Side-chain changes in a minibinder against a phage-associated homing endonuclease

Target endonuclease: MITQDELTEILDYNQETGIFTWKVDKNWKIKAGSVAGSLCNGYINIMIKGKNYRAHRLAFLFMEGYIPKIVDHKDRNKLNNAWDNLRQATKSQNESNVEKRSDNTSGYKNVCWRSDLNKWRVEVRKDGKNYSGGYYAELIDAVDAANELRFELFGEFALYEQYIG

Starting binder, 88 residues: MTEEEEQAAEDIGFILVALQHANPEQREILIKVYVRKLKIVKNVSSEERDKIAQKTYDYYAKLYEEDPKEFEKILDEKLEEFEKELNQ

Structure prediction before any mutation:
């Protein structure tokens, strides 16, 4: 794992643009001042000593001296690594952004069909506890309720999903 | 996606390749345009944006490796267009 000292010796980070530049000549082709990074799987990556690093994680190392377990993009644009767009996510905040569970039939997070009730159930898990958002006959109402419950529990880190039918 | 948003996603893919090879004057222009294009696609579905940007990145990364003179010609042409956009 690269250290902050090692990183700052070889790369500079512009917190306003989110762009890294090399401070040293990397080889005959890549000169000091050149922009670092390549696009792979929707993330910007920087190869350092044969290891590939996500640029947004390196931004945290550069600015804070450590890499959080989870670094998140506030605007969900993985290409925007400006410092104001990056945030450390806690375990609780990460739960608000959890991918759909395999038994989720609605296509919306925290909304599942209850065949015994013929209704949509809203339920959000936080810190090992389950919070009920209620039961709804219509999917759009359940989606709205899930958004509200996630916002109540997680605030600015809450996922918002617009109902699209 | 609008035509403007689609073009911005393509431009992002191109700019990410171009920035790796740009001289200082080109870099200044490309960074300004890059930031602007990121704002244009802010509200676009990440899946659509990422697919277009990656496809364009892969195309131009390959072009640079196979025919860097053709890449540089395209870069010069796009920089003229980008400068025009910045002055609007």

The site combines strands and loops. The target offers hydrophobic side chains at Ile19, Val35, Leu39, Ile44 and Leu79, backbone groups available for hydrogen bonds, and a polar stretch that includes Arg76, Asn77 and Lys78. Three binder helices contact this surface.

Nothing here is measured in a lab: structures and outcomes alike are computed. Each mutant is built from, and compared with, the working design, meaning the best one so far. All changes are in the binder.

The predicted effect on affinity of Tyr34 to Arg is strongly detrimental. On helix 2, the tyrosine rests against target Ile19 and hydrogen-bonds to the backbone of target Leu79. With arginine, the binder has no reliable placement on the target. Arginine can donate hydrogen bonds too, but a flexible, charged chain is probably a poor substitute for a ring between hydrophobic residues. Tyr34 stays.

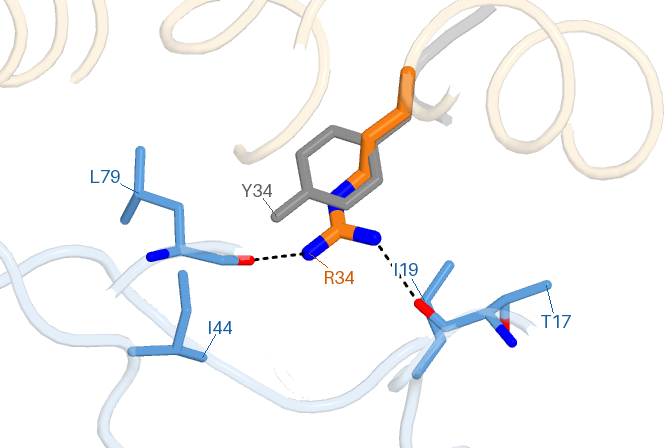
Tyr34 to Arg, with the old side chain in gray, the new one in orange, and target Thr17, Ile19, Ile44 and Leu79 in blue. In every panel, a dashed line is a polar contact in that particular model; only those that persist from model to model count as bonds in the text.

Next is Leu19 to Phe, and predicted affinity improves. The leucine, on helix 1, touches target Val35, while the phenylalanine reaches both Val35 and target Ile19. The larger ring plausibly covers this hydrophobic patch better. Elsewhere, binder Arg27 settles against target Gly33, and the salt bridge from binder Glu65 to target Lys29 disappears. This mutant becomes the working design.

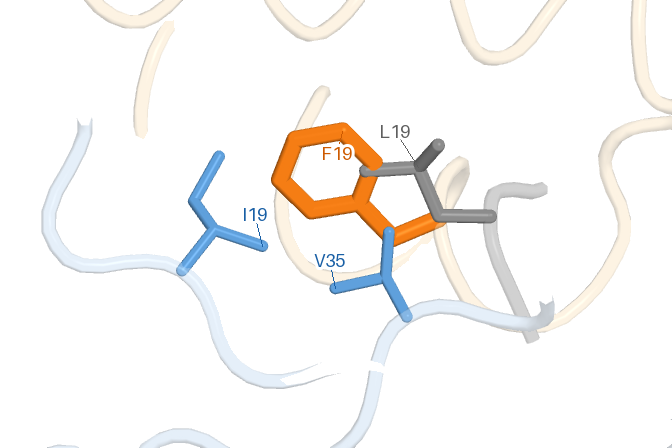
Leu19 to Phe, beside target Ile19 and Val35.

Binding-wise, the mutant combining Ile31 to Lys, Lys32 to Glu and Ala53 to Val is predicted to be improved. On helix 2, Lys31 keeps the isoleucine's contact with target Ile19 and adds target Val35, presumably through the hydrocarbon part of its side chain. Position 32 has no consistent target contact either way. On helix 3, Ala53 only grazes target Leu39 and Leu79, whereas valine sits against Leu79.

Binder Leu16 also gains target Ile44 and Leu79, while binder Arg27 loses target Val35 and binder Gln54 loses its hydrogen bonds to the backbone of target Leu39 and Asn41. Fuller hydrophobic packing may outweigh those losses, but no single change can take the credit. All three carry forward.

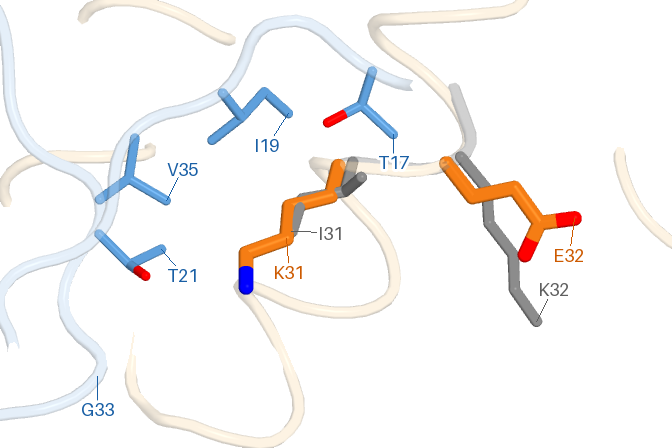
Ile31 to Lys and Lys32 to Glu, with target Thr17, Ile19, Thr21, Gly33 and Val35.

Leu16 to Tyr is expected to make a much looser binder than the working design. The leucine, on helix 1, lies against target Leu39, Ile44 and Leu79. Tyrosine keeps the first two and trades Leu79 for target Val35 and Gly37, and binder Gln54 and Tyr57 pick up contacts as well. Touching more residues need not mean a better fit, and a bulky ring with a polar tip may suit this hydrophobic spot poorly. Leu16 stays.

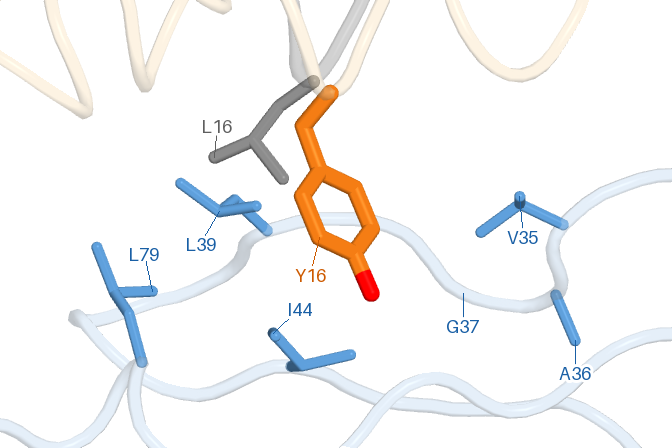
Leu16 to Tyr, among target Val35, Gly37, Leu39, Ile44 and Leu79.

The prediction for Arg27 to Leu is essentially unaltered binding. The arginine, on helix 2, lies along target Gly33 and Ser34 and hydrogen-bonds to the Gly33 backbone. Leucine retains only the Ser34 contact, so that hydrogen bond appears dispensable, at least with this replacement. With no clear gain, the working design keeps Arg27.

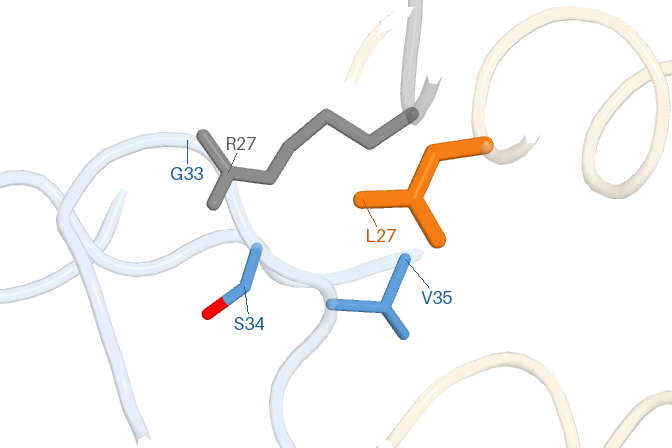
Arg27 to Leu, next to target Gly33, Ser34 and Val35.

For Val53 to Trp, the computed effect on affinity is severely detrimental. Valine fits against target Leu79, but with tryptophan no dependable complex emerges. The likely reason is that a space suited to alanine or valine cannot hold an indole ring. Val53 is retained.

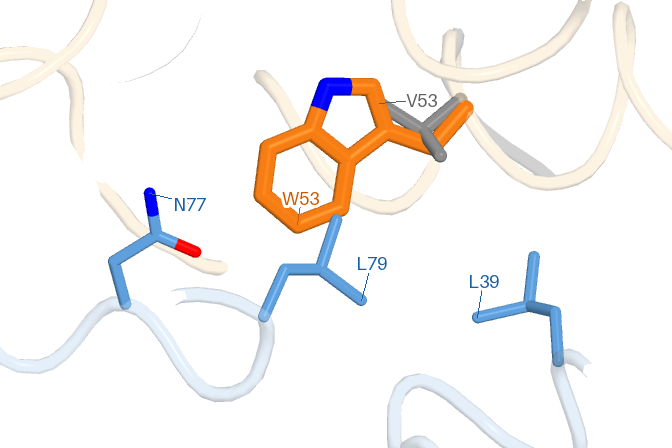
Val53 to Trp, laid onto the earlier design's pose, with target Leu39, Asn77 and Leu79.

With Ile12 to Lys, predicted affinity worsens sharply. This helix 1 isoleucine only brushes target Leu79, yet the mutant cannot be placed with confidence. So light a contact hardly explains the result, though a charge here might disturb the binder's own packing or the hydrophobic edge of the interface. Ile12 stays.

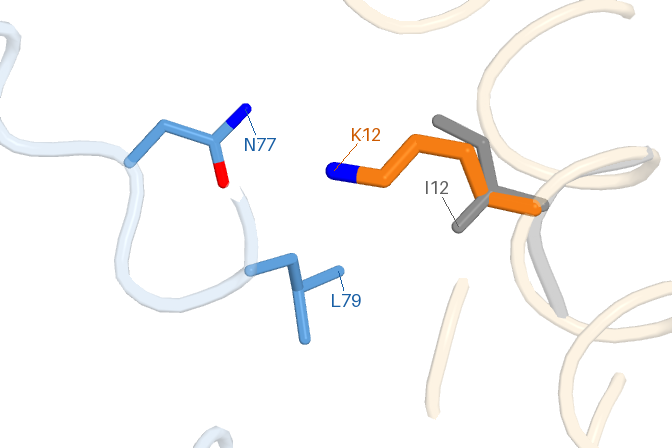
Ile12 to Lys, overlaid on the earlier design's pose, near target Asn77 and Leu79.

The mutant carrying Phe19 to Met, Val53 to Leu and Gln54 to Asn is badly impaired in modelled binding. Methionine still meets target Val35, by now the phenylalanine's only steady partner. However, the packing of Val53 on target Leu79 and of Gln54 on target Leu39 fades to glancing contact. Binder Gln20 gains a hydrogen bond to the target Gly37 backbone, and binder Arg49 gains one to target Asn77 while losing its packing there and its bond to the target Arg76 backbone. A poorer fit along helix 3 is plausible, but the three changes cannot be separated. None is kept.

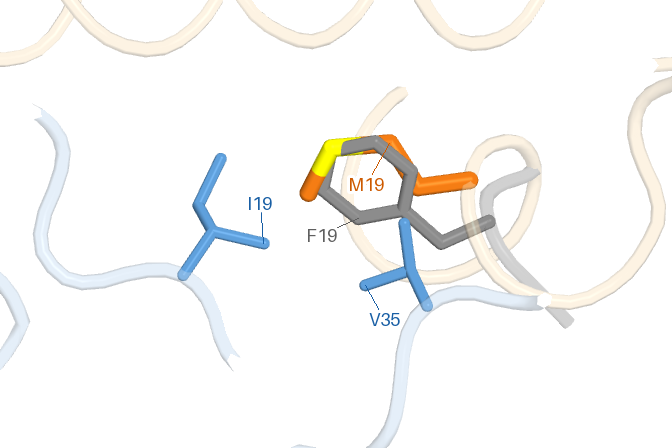
Phe19 to Met, with target Ile19 and Val35.

Arg27 to Lys gives a far looser binder in the prediction. Lysine preserves the charge but loses the hydrogen bond to target Gly33, and it merely skims target Gly33, Ser34 and Val35. Since leucine is tolerated without either the charge or that bond, steady packing against this loop may be what matters. Arg27 remains.

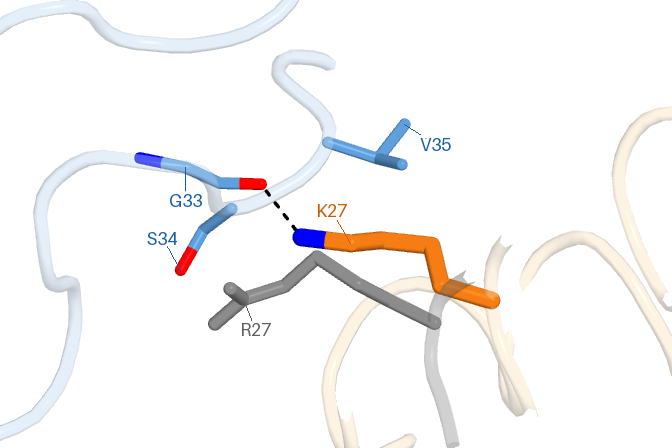
Arg27 to Lys, alongside target Gly33, Ser34 and Val35.

For Gln20 to Ser, Lys31 to Arg and Val35 to Ser together, the computed result is greatly impaired binding. Beforehand, binder Gln20 lightly touches target Lys29, Gly37 and Ser38, binder Lys31 lies on target Ile19 and Val35, and binder Val35 meets target Thr17. Afterward there is no trustworthy arrangement to inspect. Lost nonpolar packing along helix 2 could be responsible, although any of the changes might dominate. All are dropped.

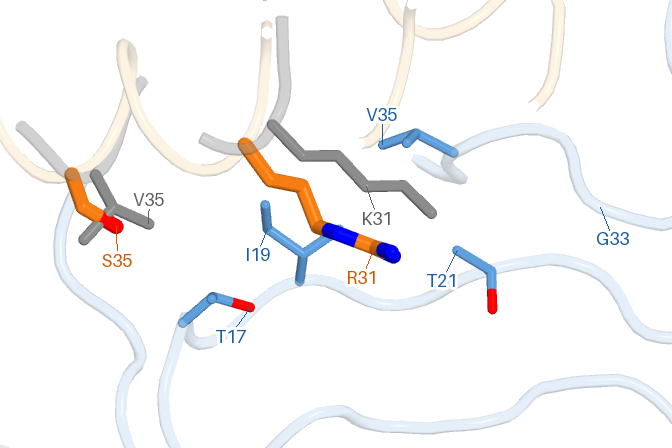
Binder Lys31 to Arg and Val35 to Ser, facing target Thr17, Ile19, Thr21, Gly33 and Val35.

The expected effect of Tyr57 to Trp on affinity is highly detrimental. This helix 3 tyrosine both leans on target Leu39 and hydrogen-bonds to its backbone. With tryptophan, the binder's position becomes uncertain. The bigger ring lacks the hydroxyl and probably cannot do both jobs in the same space. Tyr57 stays.

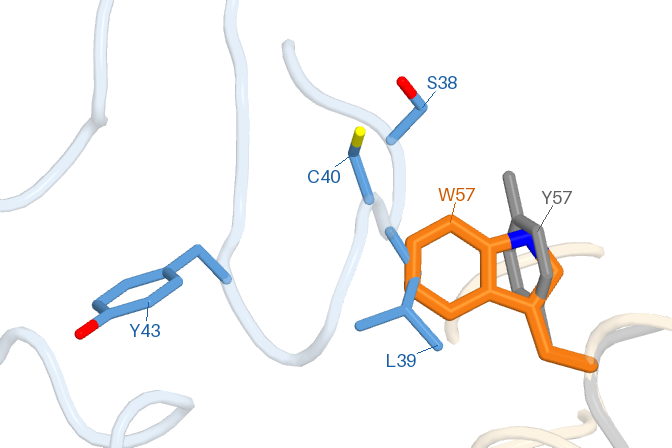
Tyr57 to Trp, set on the earlier design's pose, with target Ser38, Leu39, Cys40 and Tyr43.

On changing Leu38 to Met, predicted affinity falls steeply. Either side chain reaches from helix 2 to target Leu79 and Asn80, and binder Gln54 even gains hydrogen bonds to the backbone of target Asn41 and Gly42. The contacts do not explain this loss. Leu38 is kept.

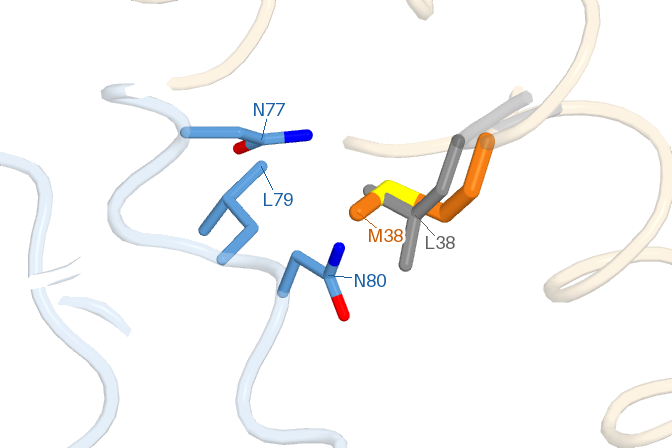
Leu38 to Met, beside target Asn77, Leu79 and Asn80.

Binding-wise, the Ala9 to Leu mutant is computed to be improved. Neither residue at this helix 1 position makes a lasting contact with the target. Elsewhere, binder Arg49 gains a hydrogen bond to target Asn77, and binder Leu16 loses target Leu79. The benefit looks indirect, perhaps through how the binder's helices sit together, but the contacts leave the cause open. Leu9 joins the working design.

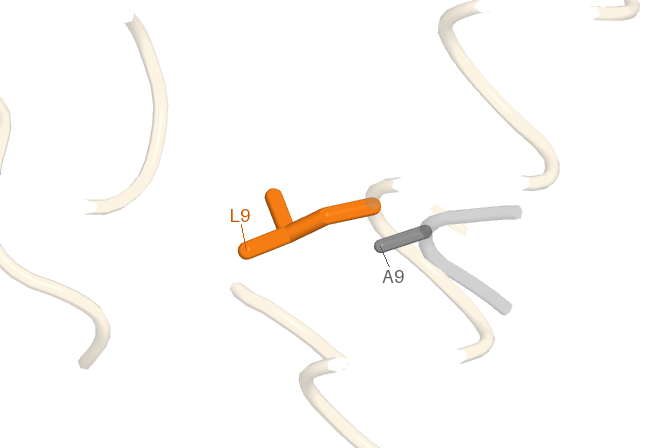
Ala9 to Leu, with no target residue close enough to be drawn.

Asp50 to Ala is predicted to make the binder much looser. The aspartate, on helix 3, forms a salt bridge with target Lys78, and the alanine mutant finds no convincing bound position. Alanine cannot pair with a charge, so the result suggests that this bridge helps anchor the helix. Asp50 stays.

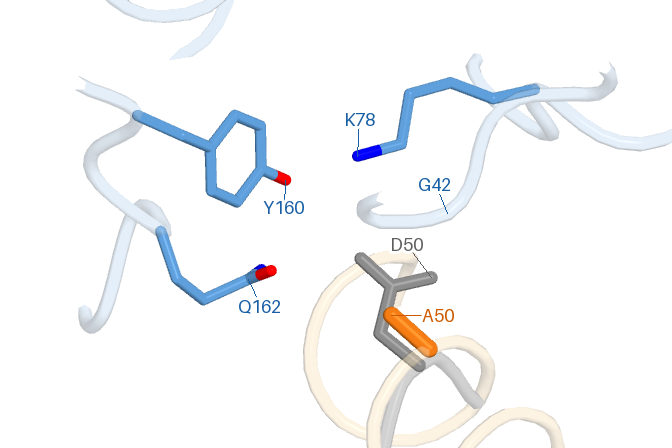
Asp50 to Ala, laid onto the earlier design's pose, with target Gly42, Lys78, Tyr160 and Gln162.

The prediction for Lys31 to Thr, Glu47 to Ser and Asp50 to Trp together is severely impaired binding. In the working design, Lys31 contacts target Ile19, Glu47 just reaches target Gln162, Tyr163 and Ile164, and Asp50 pairs with target Lys78. The mutant has no reliable placement. Losing the salt bridge would fit the alanine result, but the other changes may contribute. None carries forward.

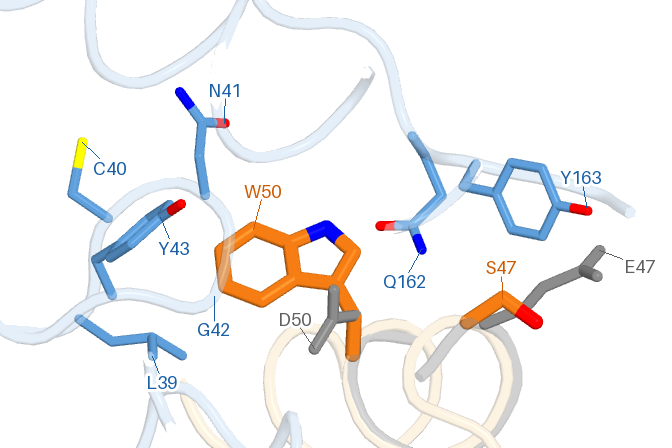
Asp50 to Trp and Glu47 to Ser, overlaid on the earlier design's pose, with target Leu39 through Tyr43, Gln162 and Tyr163.

The modelled effect on affinity of Asp50 to Tyr is strongly detrimental. The ring finds new partners in target Asn41, Gly42 and Gln162, but the salt bridge to target Lys78 goes, as does the hydrogen bond from binder Arg49 to target Asn77. Added packing apparently cannot replace the charge pair. Asp50 is retained.

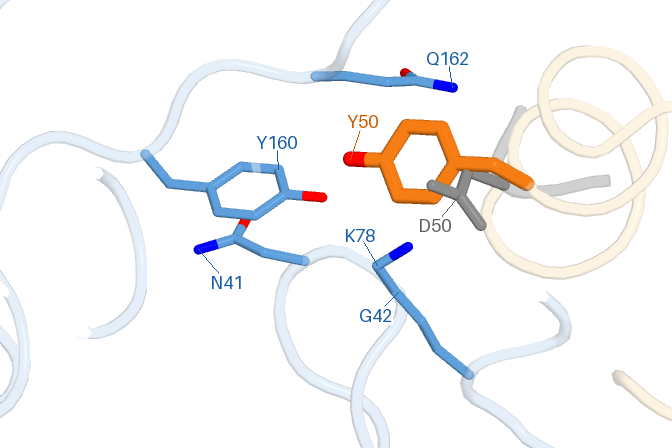
Asp50 to Tyr, among target Asn41, Gly42, Lys78, Tyr160 and Gln162.

With Phe19 to Tyr, computed affinity worsens greatly. Both rings rest on target Val35, so the contacts offer no explanation. One possibility is that the added hydroxyl gives up water near a hydrophobic surface without finding a new partner. Phe19 stays.

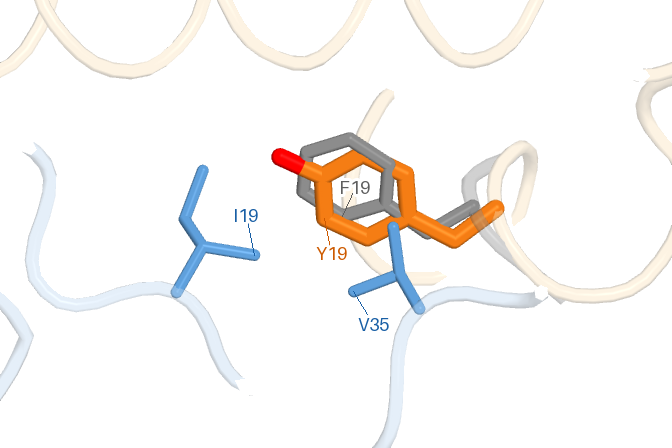
Phe19 to Tyr, next to target Ile19 and Val35.

The best design overall carries Ala9 to Leu, Leu19 to Phe, Ile31 to Lys, Lys32 to Glu and Ala53 to Val. It is predicted to bind far better than the starting binder, and its interface is modelled with confidence.

Final sequence: MTEEEEQALEDIGFILVAFQHANPEQREILKEVYVRKLKIVKNVSSEERDKIVQKTYDYYAKLYEEDPKEFEKILDEKLEEFEKELNQ

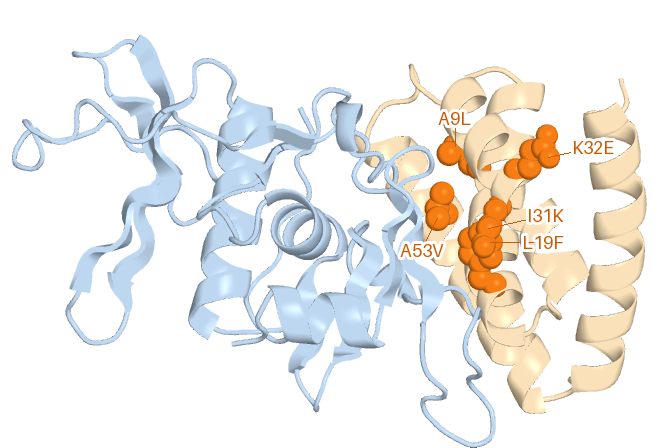
The whole final complex, with the target in pale blue, the binder in pale orange, and side chains that differ from the start as orange spheres.

Against this target, the predictions favor closely sized hydrophobic side chains: binder Leu16 on target Leu39 and Ile44, binder Phe19 on target Val35, and binder Leu38 and Val53 on target Leu79. They also favor tyrosines at binder positions 34 and 57, which hydrogen-bond to the backbone of target Leu79 and Leu39, respectively. At the polar loop they favor an acidic residue, binder Asp50, opposite target Lys78, with binder Ser46 and Arg49 bonding to the target Arg76 backbone nearby.

Binder position 27 accepts arginine or leucine, both of which lie against target Ser34. Binder Lys31, Val35 and Gln54 add packing on target Ile19, Thr17 and Leu39, respectively, though none is tested alone. Positions with little or no target contact also count, with leucine favored over alanine at binder position 9 and isoleucine over lysine at 12.

In the binder, the predictions argue against removing the acid at 50, placing tryptophan at 53 or 57, placing tyrosine at 16 or 19, and introducing a positive charge at 12 or 34. They also warn against assuming that similar residues are interchangeable, since Arg27 to Lys, Leu38 to Met and Phe19 to Tyr each bring a large predicted loss.